Client: The target is a STAS domain-containing protein: MKELMTLGHARLCAEGSTLRITGRVGFEGAATMAEAGCDWLRSRSRGEAIVLDLEGVEEVSSAALSMMLEWQRALRHAGLVLSEVRLSSVLAQLTSLSGLEALVAPTPS

The starting antibody Fv is: VH: QITLKESGPTLVKPTQTLTLTCTVSGFSVKNSAVNWIRQPPGKALEWLGVIYVLGNTRYNAAFMSRLTITKDNSKNQVVLTMNNMDPVDTATYYCARTSLRGGPNVFQYWGQGTLVTVSS VL: DIQMTQSPSSLSASVGDRVTITCKASQDISNKLAWYQQKPGKAPKLLIYDNEPANTGVPDRFSGSGYGTDFTFTISSLQPEDIATYFCQQGYSLPLTFGQGTKLEIK

Modelled complex:
């Protein structure tokens, strides 16, 4: 496991093809952590299959969901594929309430 | 808790199209890739293809001309369609999911498998 | 496509023996190799990937090593329940490919 960044209570790590975030993600740190994850994704080989793991996010956080969506965009632009997305139960509830569930899957062109 | 189960016909005639459905529980196909792998009797496993979270697919080139994998997120199902079946396609067909810790190309979770016999 | 050549094709050993199975990749796959156990009529069970146990339920007697093209699977002390066929699988690039298997029997 390689730590990419720790900001306050939030921790971003990489292990193999998995990008993992744990803890509490606030608005003030979200952009910086999002960019760190994007930098890691851009370092991956074209065609690599990625896991995004947000199961360890400790509270309801729209910032964490925004980071996931930015990473999803970045991996698509880098020519990567998405093998799995894990959400904590609280984040899964947030996606249902906000109607963001459709944004996990690609829009047909 | 995580399960996958293959369903579909067990006997198919040569030239017909095989359709198999993988029904999963304990996870959502909208959030996890699902792979299809087959094993001819007494032979090595053969990876057929994968459908990823965002709906894009990759196929083994040996089967690509007659293989389609689709999914229905609302039913939690992944469907394998294989055209122009031949007796050499007789095999046990598995759907499988990867391990988070092992990354996207290592299969922790397998269905029980379904034997498909291709014969007149 | 990356070919995986496994040896031996069958193996007979006594309970308590150290068992070694090898797998050779036709090109460099780094450490991206998995080992599976398969019993008759069952799906494969993942034991080892990236030279590590797949989970805490994998007995300590199972281990894997190797890098590049040459890989080794070891059972340090064979148990009666280890009768099965063992397969290697490369996870380096698509299409994913499997070794032909080693059938392990107890003398």
């Amino acid at each position: 496991m390689k730590e990419l960044m720790t900001l306050g209570h939030a921790r971003l790590c990489a292990e193999g093809s998995t990008l993992r975030i744990t803890g509490r993600v606030g608005f003030e740190g979200a952009a910086t952590m999002a960019e760190a994850g994007c930098d890691w994704l851009r370092s991956r080989s074209r065609g690599e299959a990625i896991v995004l793991d947000l199961e360890g996010v400790e509270e309801v956080s729209s910032a964490a969901l925004s980071m996931m969506l930015e990473w999803q965009r970045a991996l698509r632009h880098a020519g990567l594929v998405l093998s799995e997305v894990r959400l904590s139960s609280v984040l899964a509830q947030l996606t249902s309430l906000s109607g963001l569930e459709a944004l996990v899957a690609p829009t047909p062109s | 808790q995580i399960t996958l189960k293959e369903s579909g016909p067990t006997l198919v005639k040569p030239t017909q199209t095989l359709t198999l459905t993988c029904t999963v529980s304990g996870f959502s196909v909208k959030n996890s890739a699902v792979n299809w792998i087959r094993q001819p009797p007494g032979k090595a496993l053969e990876w057929l293809g994968v459908i990823y979270v965002l709906g894009n697919t990759r196929y083994n080139a040996a089967f690509m001309s007659r293989l389609t994998i689709t999914k229905d997120n609302s039913k939690n199902q992944v469907v394998l369609t294989m055209n122009n079946m031949d007796p050499v396609d007789t095999a046990t067909y598995y759907c499988a999911r990867t391990s988070l810790r092992g990354g996207p190309n290592v299969f922790q979770y397998w269905g029980q498998g379904t034997l498909v016999t291709v014969s007149s | 496509d990356i070919q995986m050549t496994q040896s031996p094709s069958s193996l007979s050993a006594s309970v308590g023996d150290r068992v070694t199975i090898t797998c050779k990749a036709s090109q460099d796959i780094s450490n991206k190799l998995a080992w599976y156990q398969q019993k008759p009529g069952k799906a494969p069970k993942l034991l080892i990937y990236d030279n590590e146990p797949a989970n805490t339920g994998v007995p300590d007697r199972f281990s894997g090593s190797g890098y590049g093209t040459d890989f080794t699977f070891t059972i340090s002390s064979l148990q009666p329940e280890d009768i099965a066929t063992y397969f290697c699988q490369q996870g380096y690039s698509l299409p994913l490919t499997f070794g032909q298997g080693t059938k392990l029997e107890i003398k």

Consultant: Every structure and outcome here is a computed prediction, not a laboratory measurement.

Client: Numbering each chain sequentially, with target residues unprefixed, can H:V53H with H:R97K be regarded as beneficial? H:Val53 makes a backbone hydrogen bond with Leu82 and lies against Leu82, Ser83 and Glu84; H:Arg97 forms a salt bridge with Glu84.

Consultant: No, the pair is predicted to be highly detrimental, and no reliable binding mode emerges. Histidine may be too bulky and polar for valine's place, while the shorter lysine may reach Glu84 poorly.

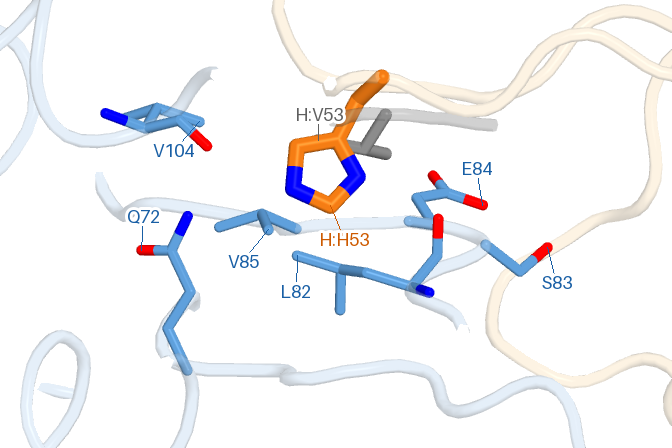
H:V53H is overlaid on the earlier pose near Leu82, Ser83 and Glu84, with the old side chain gray, the new orange and target residues blue. These views use one predicted model apiece and draw its polar contacts as dashes; the text counts only contacts that most of the models share.

Client: Would H:S32R with H:N56W hold the target more firmly? H:Ser32 rests against Glu84, and H:Asn56 grazes Val81.

Consultant: No, far less firmly, according to the prediction. The antibody's placement becomes uncertain, perhaps because the much larger side chains crowd the interface.

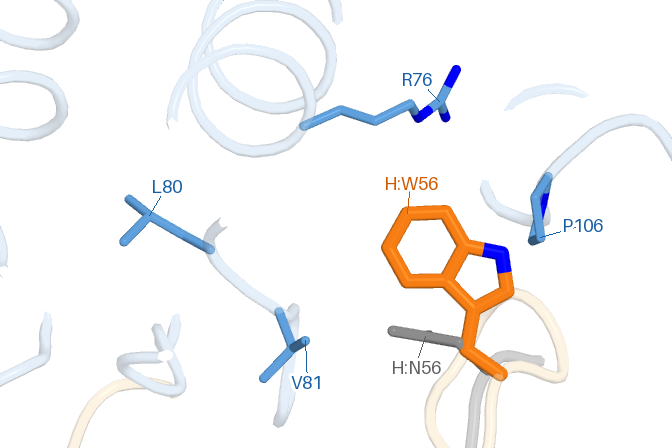
H:N56W is overlaid on the earlier pose near Arg76, Leu80, Val81 and Pro106.

Client: Is H:T98Y with H:P104T worth synthesizing for tighter binding? H:Thr98 brushes Ser83 and Glu84, while H:Pro104 sits against Ala49.

Consultant: No, it is expected to bind much worse, with no dependable docking. Tyrosine may not fit, or losing proline's rigid ring may loosen CDR-H3.

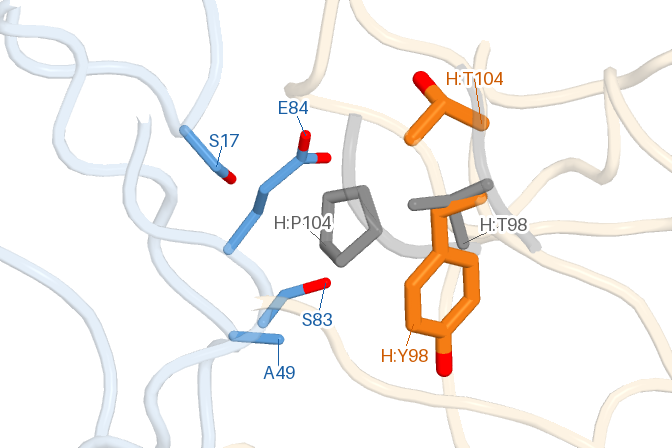
H:P104T and H:T98Y are overlaid on the earlier pose beside Ser17, Ala49, Ser83 and Glu84.

Client: Does binding survive H:V106T with L:L94Y intact? Neither original residue touches the target consistently.

Consultant: Yes, and predicted binding improves, making this the running best. H:Thr106 still has no steady contact, L:Tyr94 in CDR-L3 just reaches Ala49, and H:Arg58 gains a hydrogen bond to the Gly47 backbone. The benefit may come indirectly through loop positioning, and cannot be assigned to either mutation alone.

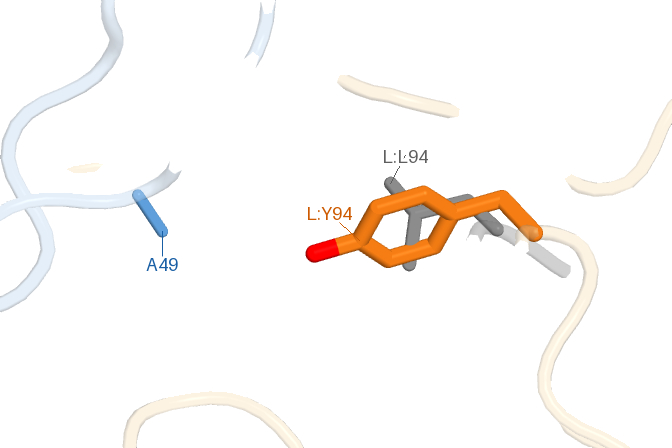
L:L94Y is shown with Ala49.

Client: Is H:R58E with H:R101Q an improvement or a regression? H:Arg58 makes that Gly47 bond; H:Arg101 has no regular target partner.

Consultant: A large predicted regression, leaving no trustworthy complex. Glutamate cannot replace arginine as a hydrogen bond donor to a backbone carbonyl, which may contribute.

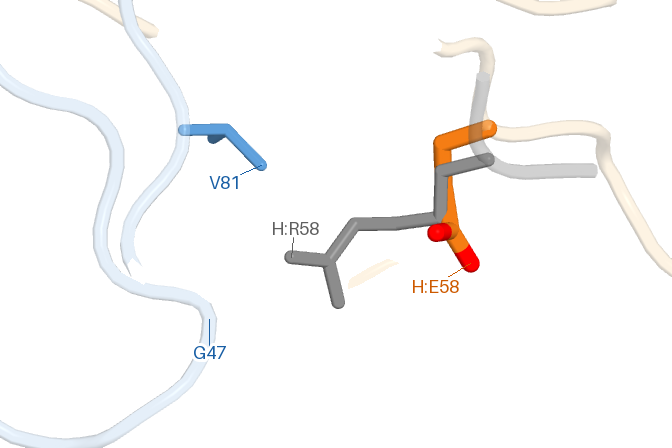
H:R58E is shown with Gly47 and Val81.

Client: Can H:N31S with H:V53I be considered beneficial? H:Asn31 bonds backbone to backbone with Val85, as H:Val53 does with Leu82 while nestling against Leu82 through Glu84.

Consultant: No, it is strongly detrimental in the prediction, and the binding mode is unresolved. Backbone bonds could in principle survive both mutations, so I suspect isoleucine's extra carbon crowds a snug site, though serine may also matter.

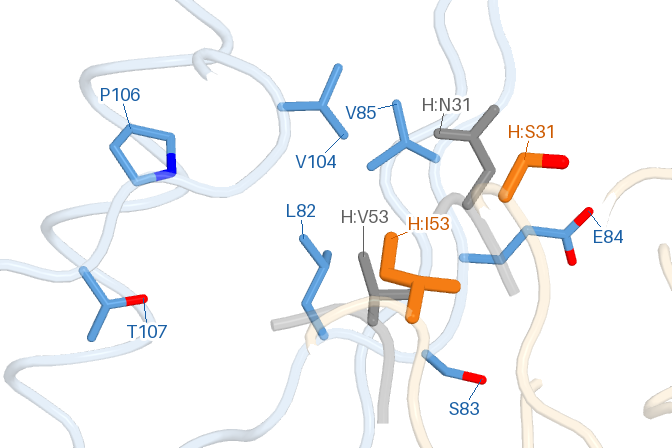
H:V53I and H:N31S are shown with Leu82, Ser83, Glu84 and Val85.

Client: Would H:L100R with H:P104W give a firmer hold? H:Leu100 leans on Arg86, and H:Pro104 on Ala49.

Consultant: No, the modelled hold is much weaker, with no settled orientation. The new arginine may repel Arg86, and tryptophan may overfill proline's space.

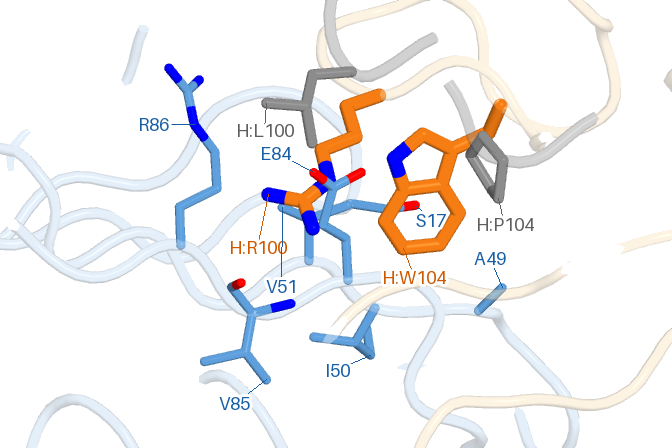
H:P104W and H:L100R are overlaid on the earlier pose near Ala49, Val51, Glu84 and Arg86.

Client: Is the H:A33S and H:P104Y variant worth making? H:Ala33 touches Ser83 and shares a backbone hydrogen bond with it; H:Pro104 meets Ala49.

Consultant: No, predicted binding is far worse, and its contacts cannot be placed reliably. Losing proline may again be costly, or serine's hydroxyl may sit badly beside the paired backbones.

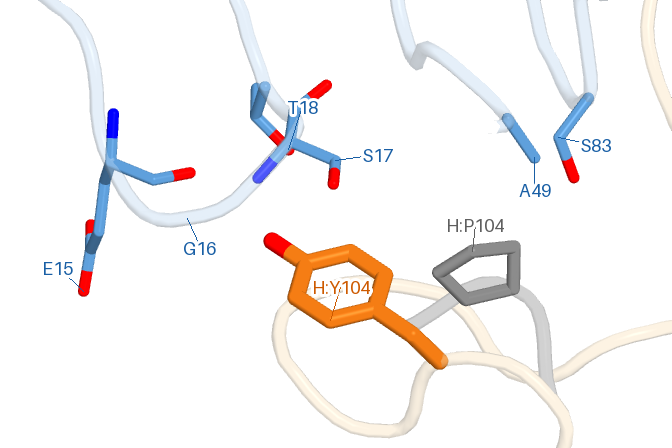
H:P104Y is overlaid on the earlier pose near Ser17, Ala49 and Ser83.

Client: Does binding survive H:Y52T with H:L100T? H:Tyr52 covers Val81 and Leu82, and H:Leu100 contacts Arg86.

Consultant: No, it is predicted to weaken sharply, without a convincing bound arrangement. Threonine is probably too short to replace the surface that the ring or the leucine supplies.

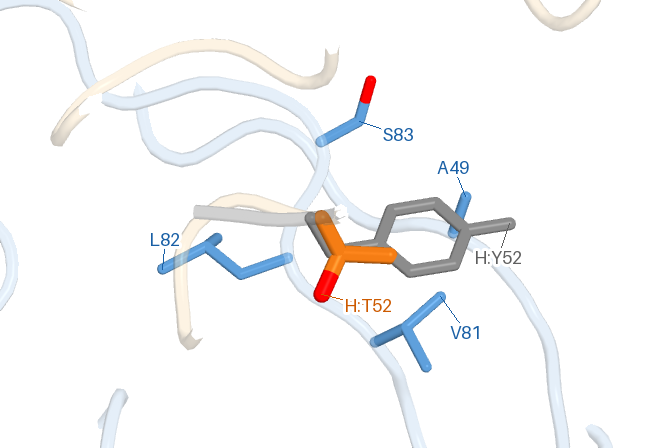
H:Y52T is overlaid on the earlier pose beside Ala49, Val81, Leu82 and Ser83.

Client: Is H:N31Y with H:L54M an improvement or a regression over the running best? H:Asn31 has its backbone bond with Val85, and H:Leu54 lies against Leu82 and Pro106.

Consultant: A large predicted improvement, so both mutations join the running best. H:Tyr31 keeps the backbone bond and packs against Val85, Leu87 and Val104. H:Met54 retains leucine's partners, reaches Arg76 and adds a backbone hydrogen bond with Thr107. H:Lys30 and H:Val53 also meet Val104. The aromatic ring plausibly covers a hydrophobic patch while flexible methionine lets CDR-H2 settle closer, but their shares are unknown.

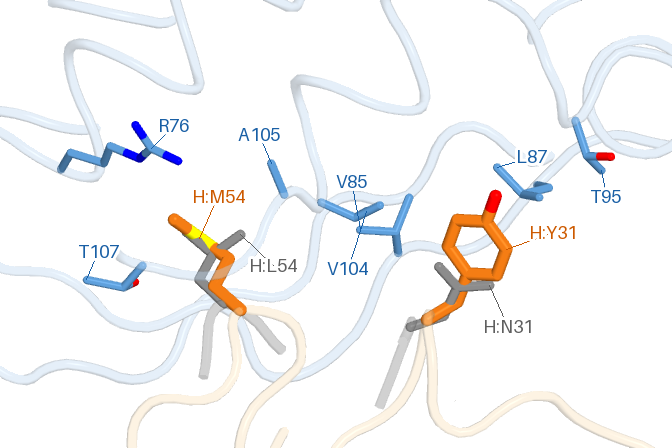
H:L54M and H:N31Y are shown with Arg76, Val85, Leu87, Val104 and Thr107.

Client: Can H:V53T with H:M54L be regarded as beneficial? H:Val53 bonds to Leu82 and touches Leu82 through Glu84 plus Val104; H:Met54 engages Arg76, Leu82, Pro106 and Thr107.

Consultant: No, the computed effect is severely detrimental, and no clear placement remains. Threonine has valine's shape but puts a hydroxyl among hydrophobic neighbors, a likely penalty. Restoring leucine may also surrender methionine's added contacts.

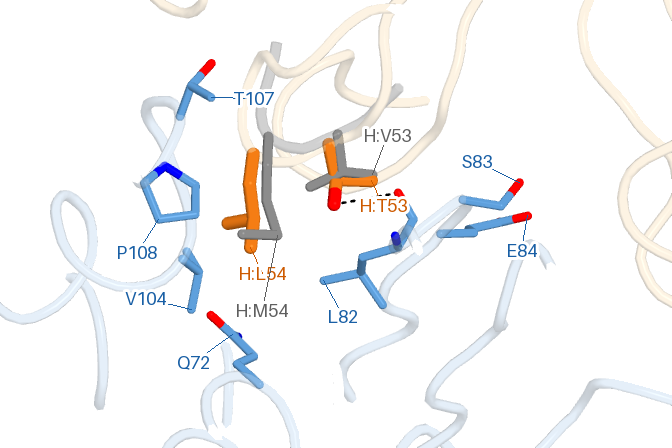
H:M54L and H:V53T are shown with Leu82, Ser83, Glu84, Val104 and Thr107.

Client: Would H:Y31W with H:R58L grip more firmly? H:Tyr31 bonds to Val85 and covers it along with Leu87 and Val104; H:Arg58 bonds to Gly47.

Consultant: No, the predicted grip is far weaker. H:Trp31 keeps tyrosine's contacts and adds Met68 and Thr95, but H:Leu58 makes no steady contact, and H:Tyr52 loses Ser83. Those losses may outweigh the extra packing, or tryptophan itself may shift the fit.

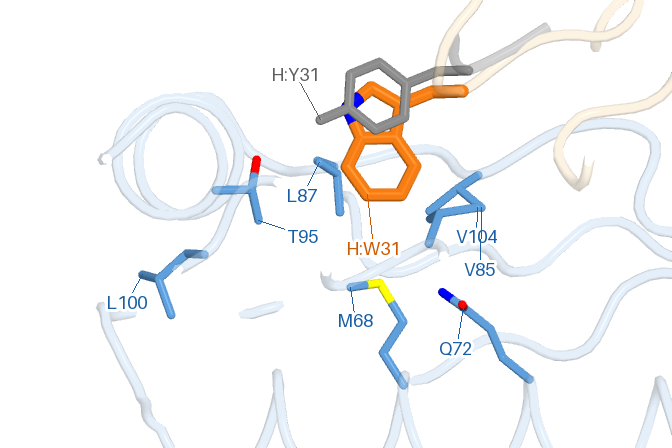
H:Y31W is shown with Met68, Val85, Leu87, Thr95 and Val104.

Client: Is H:N56V with H:R58A worth synthesizing? H:Asn56 skims Val81, and H:Arg58 reaches the Gly47 backbone.

Consultant: No, it is expected to bind far worse, and its docking is uncertain. Alanine's side chain cannot make the Gly47 bond, a plausible cause, although valine could also disturb CDR-H2.

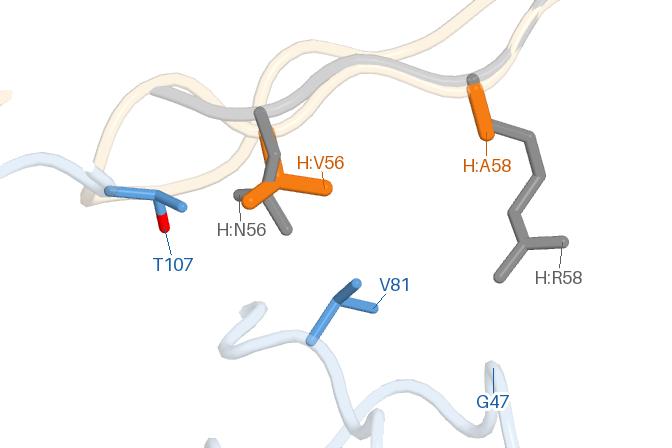
H:N56V and H:R58A are overlaid on the earlier pose near Gly47, Val81 and Thr107.

Client: Does binding come through H:V53I with H:P104L intact? H:Val53 has its Leu82 bond and lies along Leu82 through Glu84 and Val104; H:Pro104 now touches Ser17 and Ala49.

Consultant: No, modelled binding weakens greatly, with no well-defined complex. Crowding at H:53 or a less constrained CDR-H3 would fit the earlier variants, but neither effect is isolated.

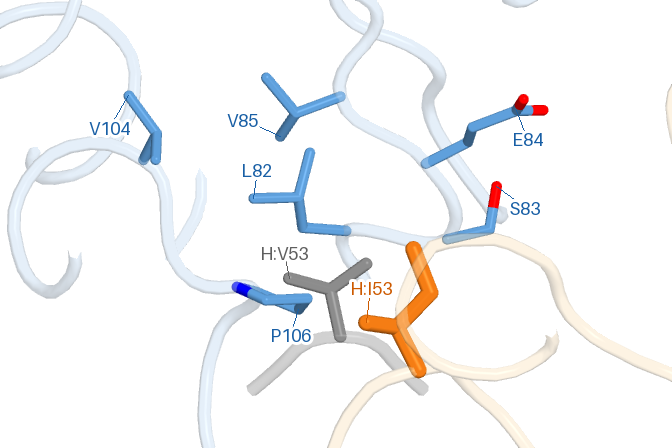
H:V53I is shown with Leu82, Ser83, Glu84 and Val104.

Client: Is H:S32N with H:Y52H an improvement or a regression? H:Ser32 lightly touches Ser83 and Glu84; H:Tyr52 spans Ala49, Val81, Leu82 and Ser83.

Consultant: A large regression in predicted binding. H:Asn32 keeps the same light contacts, but H:His52 reaches only Val81 and Leu82, and H:Arg58 loses its Gly47 bond. The smaller, more polar ring may support this part of the interface less well.

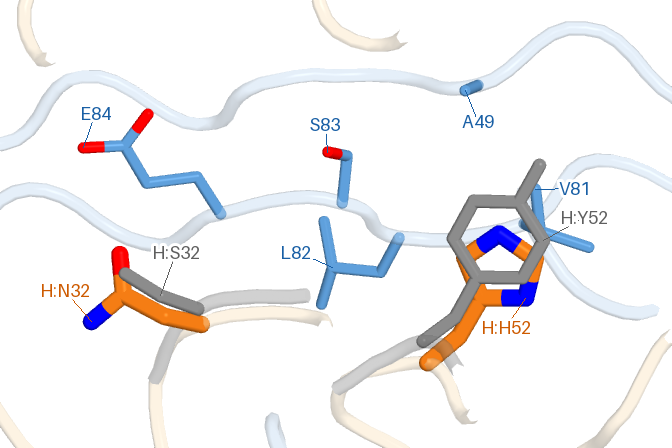
H:Y52H and H:S32N are shown with Ala49, Val81, Leu82, Ser83 and Glu84.

Client: Which design is best overall?

Consultant: The variant carrying H:N31Y, H:L54M, H:V106T and L:L94Y, which has a confidently modelled interface and is predicted to bind far better than the start: VH: QITLKESGPTLVKPTQTLTLTCTVSGFSVKYSAVNWIRQPPGKALEWLGVIYVMGNTRYNAAFMSRLTITKDNSKNQVVLTMNNMDPVDTATYYCARTSLRGGPNTFQYWGQGTLVTVSS VL: DIQMTQSPSSLSASVGDRVTITCKASQDISNKLAWYQQKPGKAPKLLIYDNEPANTGVPDRFSGSGYGTDFTFTISSLQPEDIATYFCQQGYSYPLTFGQGTKLEIK

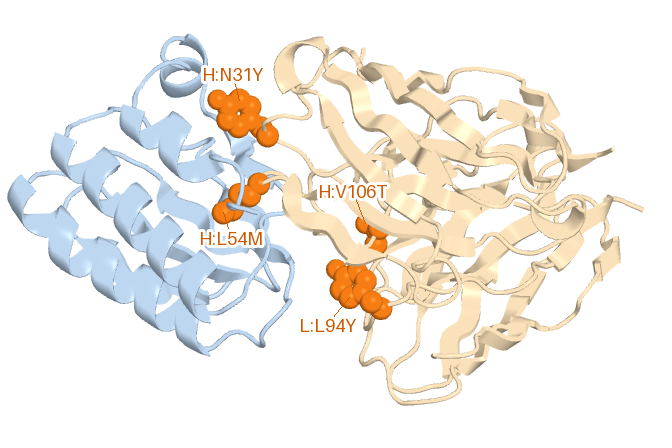
The whole final complex shows the target in pale blue and the binder in pale orange, with side chains that differ from the start as orange spheres.

Client: What does this target want from a binder?

Consultant: The predictions favor backbone pairing with its Leu82 to Val85 stretch through H:31, H:33 and H:53. Around that, they favor tyrosine at H:31 over Val85, Leu87 and Val104, small alanine at H:33, a broad tyrosine ring at H:52, compact nonpolar valine at H:53, flexible methionine at H:54, and proline at H:104 against Ser17 and Ala49. Polar anchors complete the interface: salt bridges from H:Lys30 to Glu101 and H:Arg97 to Glu84, and hydrogen bonds from H:Arg58 to Gly47 and the H:Leu100 backbone to Arg86.

They disfavor added bulk or polarity at H:53, smaller residues at H:52, and replacing H:Arg58, H:Leu100 or H:Pro104. Because every variant pairs two mutations, each preference at a single position remains an inference.